# Editing a nanobody against an archaeal NusA-like factor

The starting design is a 114-residue nanobody that sits against a NusA-like transcription termination signal-binding factor from an unclassified archaeon. Every structure and outcome here is a prediction from a modeled interface, and none is measured.

Target (possibly one domain of the protein): MTNVRIKLDTQTIQNLALFEKVTKASVKDCIEKDDEIIFIIDKKDFGKAIGRNGSNVKKMEQKLRKKVTLLKFDSNPEKFAENLLKPVPVKKASIENNDENQKILNIVIKSSQRAFPSKKVKKTKTLLKKYFPEIQEVIIRV

Starting nanobody: QVQLVESGGGLVQAGGSLRLSCAASGSIDDPEQEGWYRQAPGKQRELVAAINYQGDTAYADSVKGRFTLSRDNAKNTVYLQMNSLKPEDTAVYYCNVESEDEYWGQGTQVTVSS

Here is the predicted structure of the unmutated complex.
């Protein structure tokens, strides 16, 4: 396991501390973007992180003055992919080896919509590769 | 135990509209996702529409543009507005709420005659 200090800057530490103070939920990671802050939440605490009628999310958005997105972590990459793509249902998720014996995560979604957001696809692939570096490639198909 | 109660189903002519409602009999705190599934005879249950805690929605391709999912937080009720109904929309429609646990309604029949 890598040293946590290598992965965290001061702003990230402050965001994590504020989140845990407001929500009492265990948070695994925080990713800040220009108009959004993403919190990766331990699956057992996901409901607590949201709060009654989304109250904790609203409180965090007020304090951080950015959109707050909560994503439910799962140590199984297939289940994590399902969580990341919600509310879009996943028809099938599987890990296979390519010809070079590299792990490929294949995801088939149950949506043929032309307007399926490419940003959500890119975000999903980026997060999967961040937390599951053993996966060489993530393929998302309809 | 909390129960989901669907209402608004029935018999309707093709091209018509129905609005389904789903209300919880008690408190379901912190729902992650809420929505509607349907099951036609001899087929597997399929997602019709879902909405998550941020208001993001997903629709089955067969209903997109015709069905609209919405939530009334004050009434703790989820609605499915179904317009331009077709005979192939005939099914039992189930309300679903996902939180720490998963909750299902008993279903309401929607029958669309040609």

Numbering runs sequentially along each chain, without an antibody scheme. CDR1 reaches the target's F46, G47, G51, R52 and K72. CDR2 stretches from target I50 and V57 across the V68–L70 strand to P87 and Q113. CDR3 pairs with target K86, while the framework touches target P89 and S112.

A script chooses the substitutions, and each mutant is compared with the parent sequence, the best design so far.

## 1. What does N52F/Y53M do?

Binder N52 grazes target K86 and P87. Binder Y53 rests on target I50, V57 and L70 and hydrogen-bonds to the L70 backbone. The mutant comes out far behind in the prediction, with no reliable pose. Methionine lacks tyrosine's ring and hydroxyl, which may matter, though the added bulk at 52 could also be responsible.

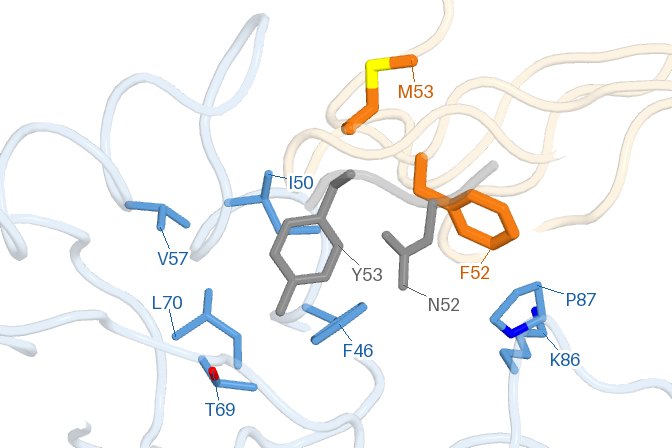
N52F/Y53M near target I50, V57, L70 and P87, with old side chains gray, new ones orange and target residues blue. Here and below, any dashes link polar atoms that lie close in one sampled model; some don't hold up in repeat predictions, and the text doesn't count them.

## 2. How does D30T/E32R fare?

Binder D30 lies against target G47 and G51 and bonds to the R52 backbone. Binder E32 contacts target F46 and forms a salt bridge with K72. The prediction puts this mutant far behind and cannot place it confidently. An arginine facing that lysine would plausibly turn attraction into repulsion.

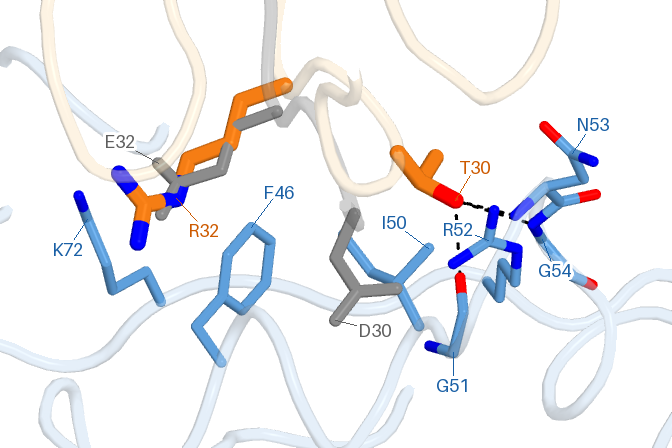
D30T/E32R near target F46, G51, R52 and K72.

## 3. What happens with A50D/A58F?

Binder A50 brushes target P87, and binder A58 sits on P87 and V88. This pair comes out behind. The aspartate forms a salt bridge with target R114, and the phenylalanine leans on Q113 and R114. However, binder Q33 and L47 leave target P87 and P89, and binder D29 loses its salt bridge. Those losses may outweigh the gains.

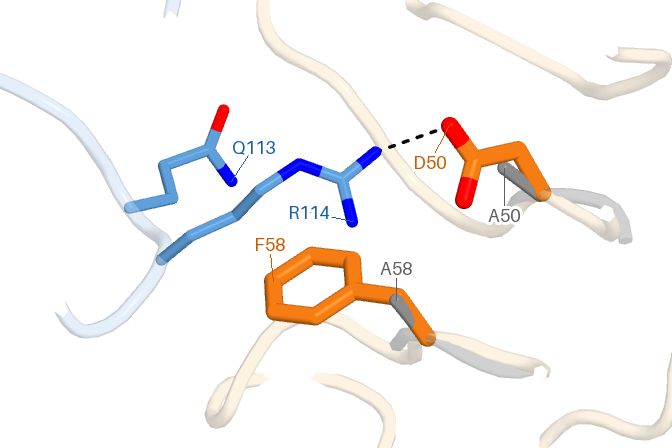
A50D/A58F with target Q113 and R114, the old binder overlaid on the new pose.

## 4. Where does D56Y/A58G land?

Binder D56 and A58 both rest on target P87, with A58 also reaching V88. The mutant lands far behind, without a trustworthy pose. Glycine removes a small nonpolar contact and may loosen the backbone, while tyrosine could crowd the site.

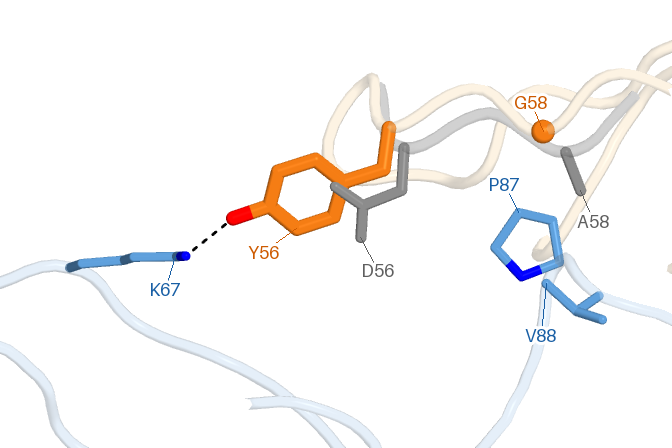
D56Y/A58G near target K67, P87 and V88.

## 5. What comes of D29Q/A50I?

Binder D29 makes a salt bridge with target R52, and binder A50 only skims target P87. The prediction leaves this mutant far behind and settles on no pose. Isoleucine may be too bulky at 50, although the lost charge at 29 cannot be judged separately.

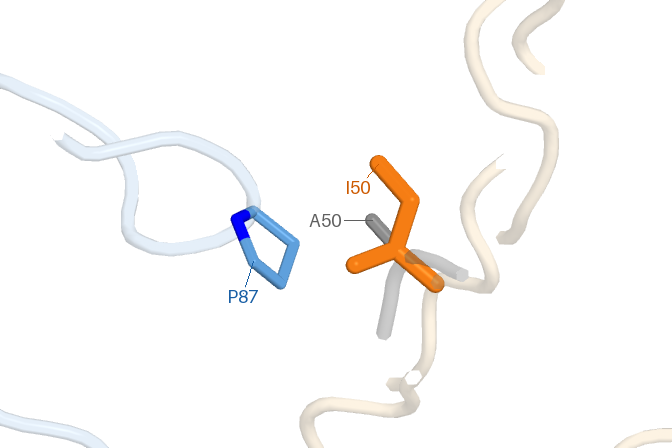
A50I beside target P87.

## 6. How does D29P/A58P compare?

Binder D29 pairs with target R52, while binder A58 contacts target P87 and V88. The mutant comes out ahead in the prediction and becomes the parent sequence.

Binder P29 makes no lasting contact, so the R52 salt bridge appears dispensable. Binder P58 stays on target P87. In the framework, Y37 now bonds to the target's P87 backbone and takes over from L47 against P89, and Q44 reaches target K91. The rigid prolines may favor this seating, but neither is tested alone.

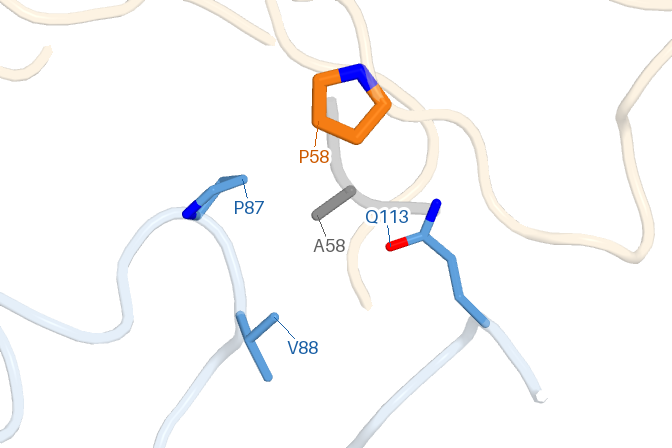
A58P near target P87, V88 and Q113.

## 7. What does Q33L/Y53M/S99Y change?

Binder Q33 touches target P87, binder Y53 covers target I50, V57 and L70, and binder S99 makes a backbone hydrogen bond to target K72. Together the substitutions fall far behind, and no convincing pose emerges. Y53M has now failed to help with two sets of partners, which suggests the tyrosine matters.

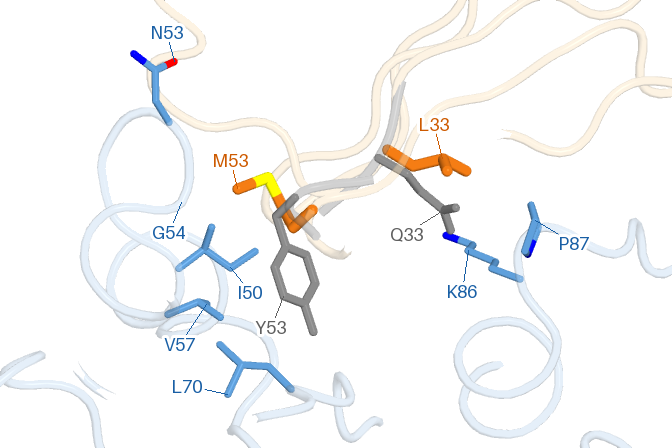
Q33L/Y53M near target I50, V57, L70 and P87.

## 8. How does P29I/D30G/E98N do?

Binder P29 has no stable contact, binder D30 meets target G51 and the R52 backbone, and binder E98 forms a salt bridge with target K86. The prediction places this mutant ahead, making it the new parent sequence.

Binder I29 and G30 lie lightly along the target around G47 and G51. Binder N98 stays against target K86 and hydrogen-bonds to K72, which loses its salt bridge to binder E32. Neutral residues may fit these spots more comfortably, but the contacts offer no clear explanation.

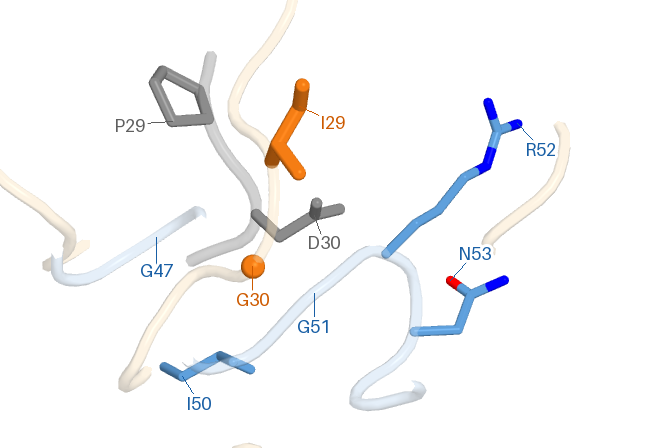
P29I/D30G near target G47, I50, G51 and R52.

## 9. What follows from I29V/A50W/Q54Y?

Binder I29 grazes target G47, G51 and R52, and binder A50 now rests on target P87. Binder Q54 hydrogen-bonds to target T69 and the V68 backbone. The mutant comes out far behind.

The valine touches target K48, the tryptophan stays on P87, and the tyrosine trades T69 for V57, E61 and K67. Meanwhile binder E32 and Q33 lose target F46 and P87. The large rings may push neighboring residues off the surface.

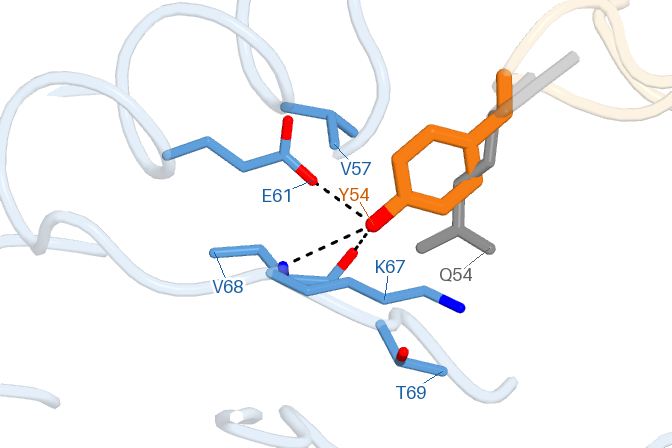
Q54Y among target V57, E61, K67, V68 and T69.

## 10. What is the effect of I29V/E102R?

Binder I29 lightly touches target G47, G51 and R52, and binder E102 forms a salt bridge with target K86. This mutant trails far behind in the prediction, and its pose shifts.

The valine settles on target G51 and R52, but the arginine finds no steady partner. Binder E32 pairs with target K72 and K86, while binder Q33 and Y37 let go of the target's P87–P89 loop. Charge reversal beside K86 is a likely contributor.

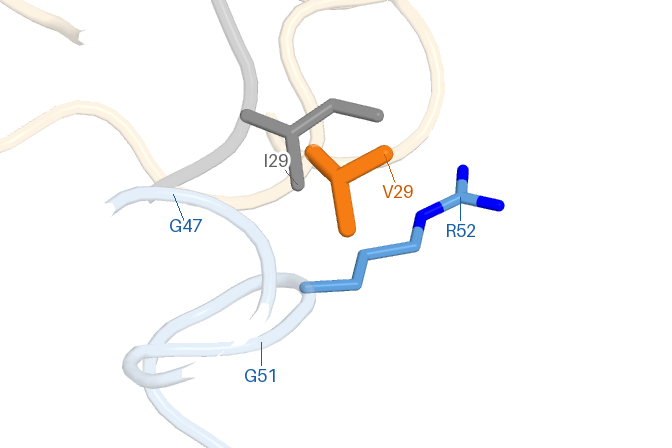
I29V near target G47, G51 and R52.

## 11. How does Q33M/N98Q/S99W turn out?

Binder Q33 lies against target K86 and P87, binder N98 contacts target K72 and K86, and binder S99 bonds to K72 through its backbone. The result is far behind the parent sequence.

The methionine only brushes target P87, the glutamine bonds to K86, and the tryptophan keeps the backbone bond. Binder E32 gains two salt bridges, yet Y37 and Q44 lose target P87, P89 and K91. Larger side chains may lever the framework away.

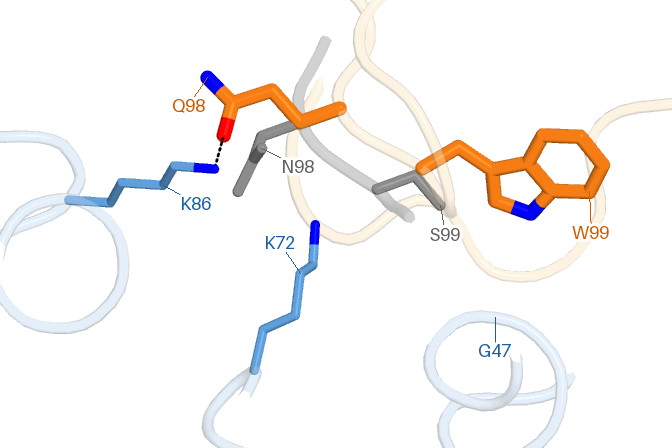
N98Q/S99W near target G47, K72 and K86.

## 12. What does P31V/T57I bring?

Binder P31 just reaches target I50, and binder T57 has no consistent target contact. The mutant comes out ahead in the prediction and is carried forward as the parent sequence. The new residues touch no more than the old ones, so contacts do not explain the gain. An effect on loop shape is possible.

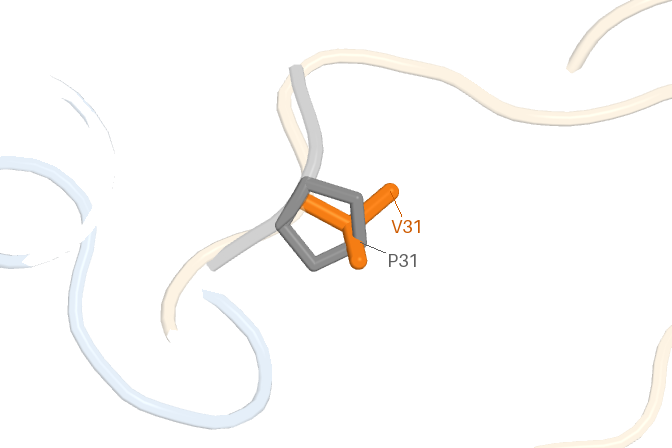
P31V, with no target residue close enough to draw.

## 13. Where does V31R/Y59F stand?

Binder V31 skims target I50, and the backbone of binder Y59 bonds to target Q113. The prediction puts this pair behind.

The arginine grazes target G47, I50 and G51, and the phenylalanine keeps the backbone bond. Several contacts appear, including binder E32's salt bridge to target K72, while binder A60 leaves target S112. Positive charge may be unwelcome on this basic surface, but the cause is unclear.

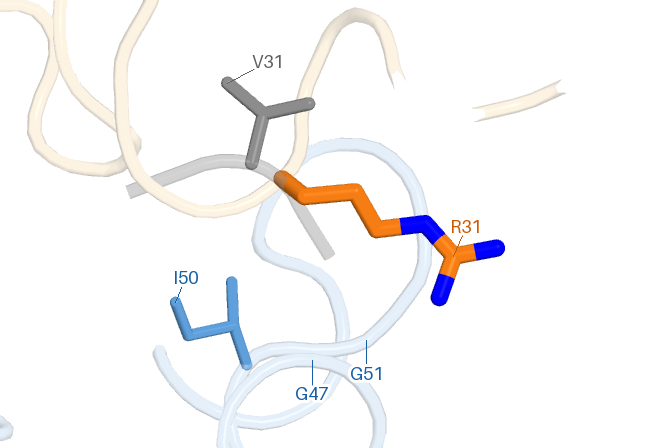
V31R near target G47, I50 and G51.

## 14. What results from G30N/Y59T?

Binder G30 lies lightly along target G47, I50, G51 and R52, while binder Y59 holds target Q113 by its backbone. This mutant finishes far behind.

The asparagine rests on target G47 and G51 and bonds to the R52 backbone. The threonine loses Q113, however, and binder E46 and N73 lose target K110 and N53. Since phenylalanine kept the Q113 bond, a ring at 59 may help position that backbone.

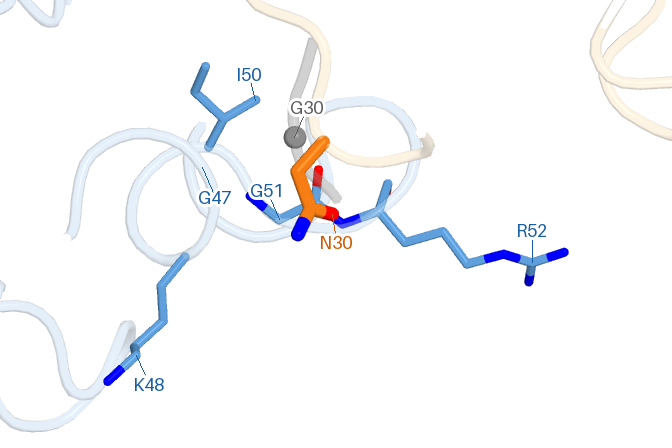
G30N near target G47, G51 and R52.

## 15. How does E32K/E102R perform?

Binder E32 rests against target F46, and binder E102 pairs with target K86. The mutant comes out far behind, with no dependable pose. Two charge reversals near target K72 and K86 probably create repulsion, consistent with mutants 2 and 10.

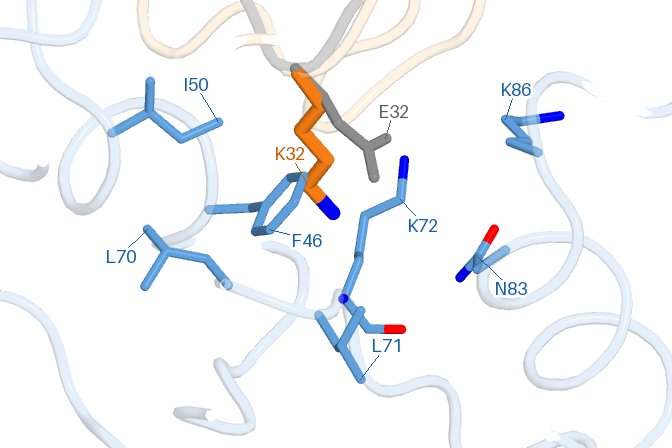
E32K near target F46, K72 and K86, overlaid on the parent's pose.

## 16. What does Y53N/Y59I do?

Binder Y53 covers target I50 and V57 and bonds to the L70 backbone, and binder Y59 makes its backbone bond to target Q113. The prediction leaves this mutant far behind, unable to place it reliably. Both rings are gone, and asparagine is probably too short and polar for the hydrophobic patch.

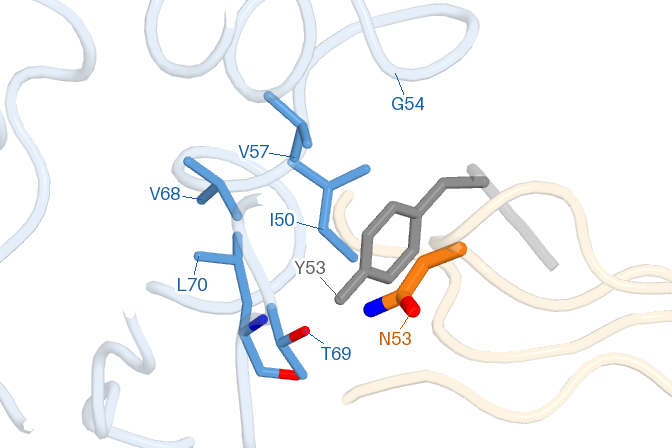
Y53N near target I50, V57 and L70, overlaid on the parent's pose.

## What this target wants

The best design is mutant 12, which carries D29I/D30G/P31V/T57I/A58P/E98N. It comes out far ahead of the start in the prediction, with a confidently modeled interface.

Final nanobody: QVQLVESGGGLVQAGGSLRLSCAASGSIIGVEQEGWYRQAPGKQRELVAAINYQGDIPYADSVKGRFTLSRDNAKNTVYLQMNSLKPEDTAVYYCNVNSEDEYWGQGTQVTVSS

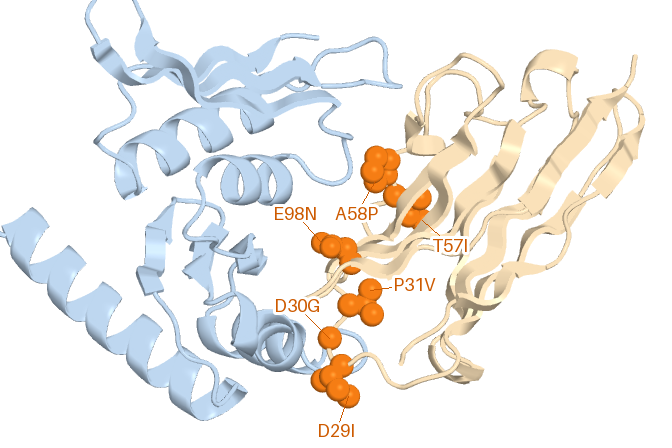
The final complex, with the target pale blue, the binder pale orange and side chains that differ from the start as orange spheres.

Every mutant combines substitutions, so each preference is an inference. The predictions favor tyrosine at binder 53, covering target I50 and V57 and bonding to the L70 backbone, with binder Q54 bonding to the same strand. Binder E32 and E102 are best left acidic near target K72 and K86, although neutral asparagine suits 98.

Around the target's P87–P89 loop, the predictions favor binder Q33, a small alanine at 50, proline at 58 and the framework's Y37, with Q44 reaching target K91. Binder Y59, A60 and D61 hold target S112–R114, and an aromatic residue at 59 appears helpful. Binder 29–31 can be nonpolar or small and need only light contact.

The predictions disfavor positive charge at binder 31, 32 or 102, bulk at 50 or 99, and replacing the tyrosines at 53 and 59. Extra salt bridges do not rescue mutants that lose their hold on the target's proline loop.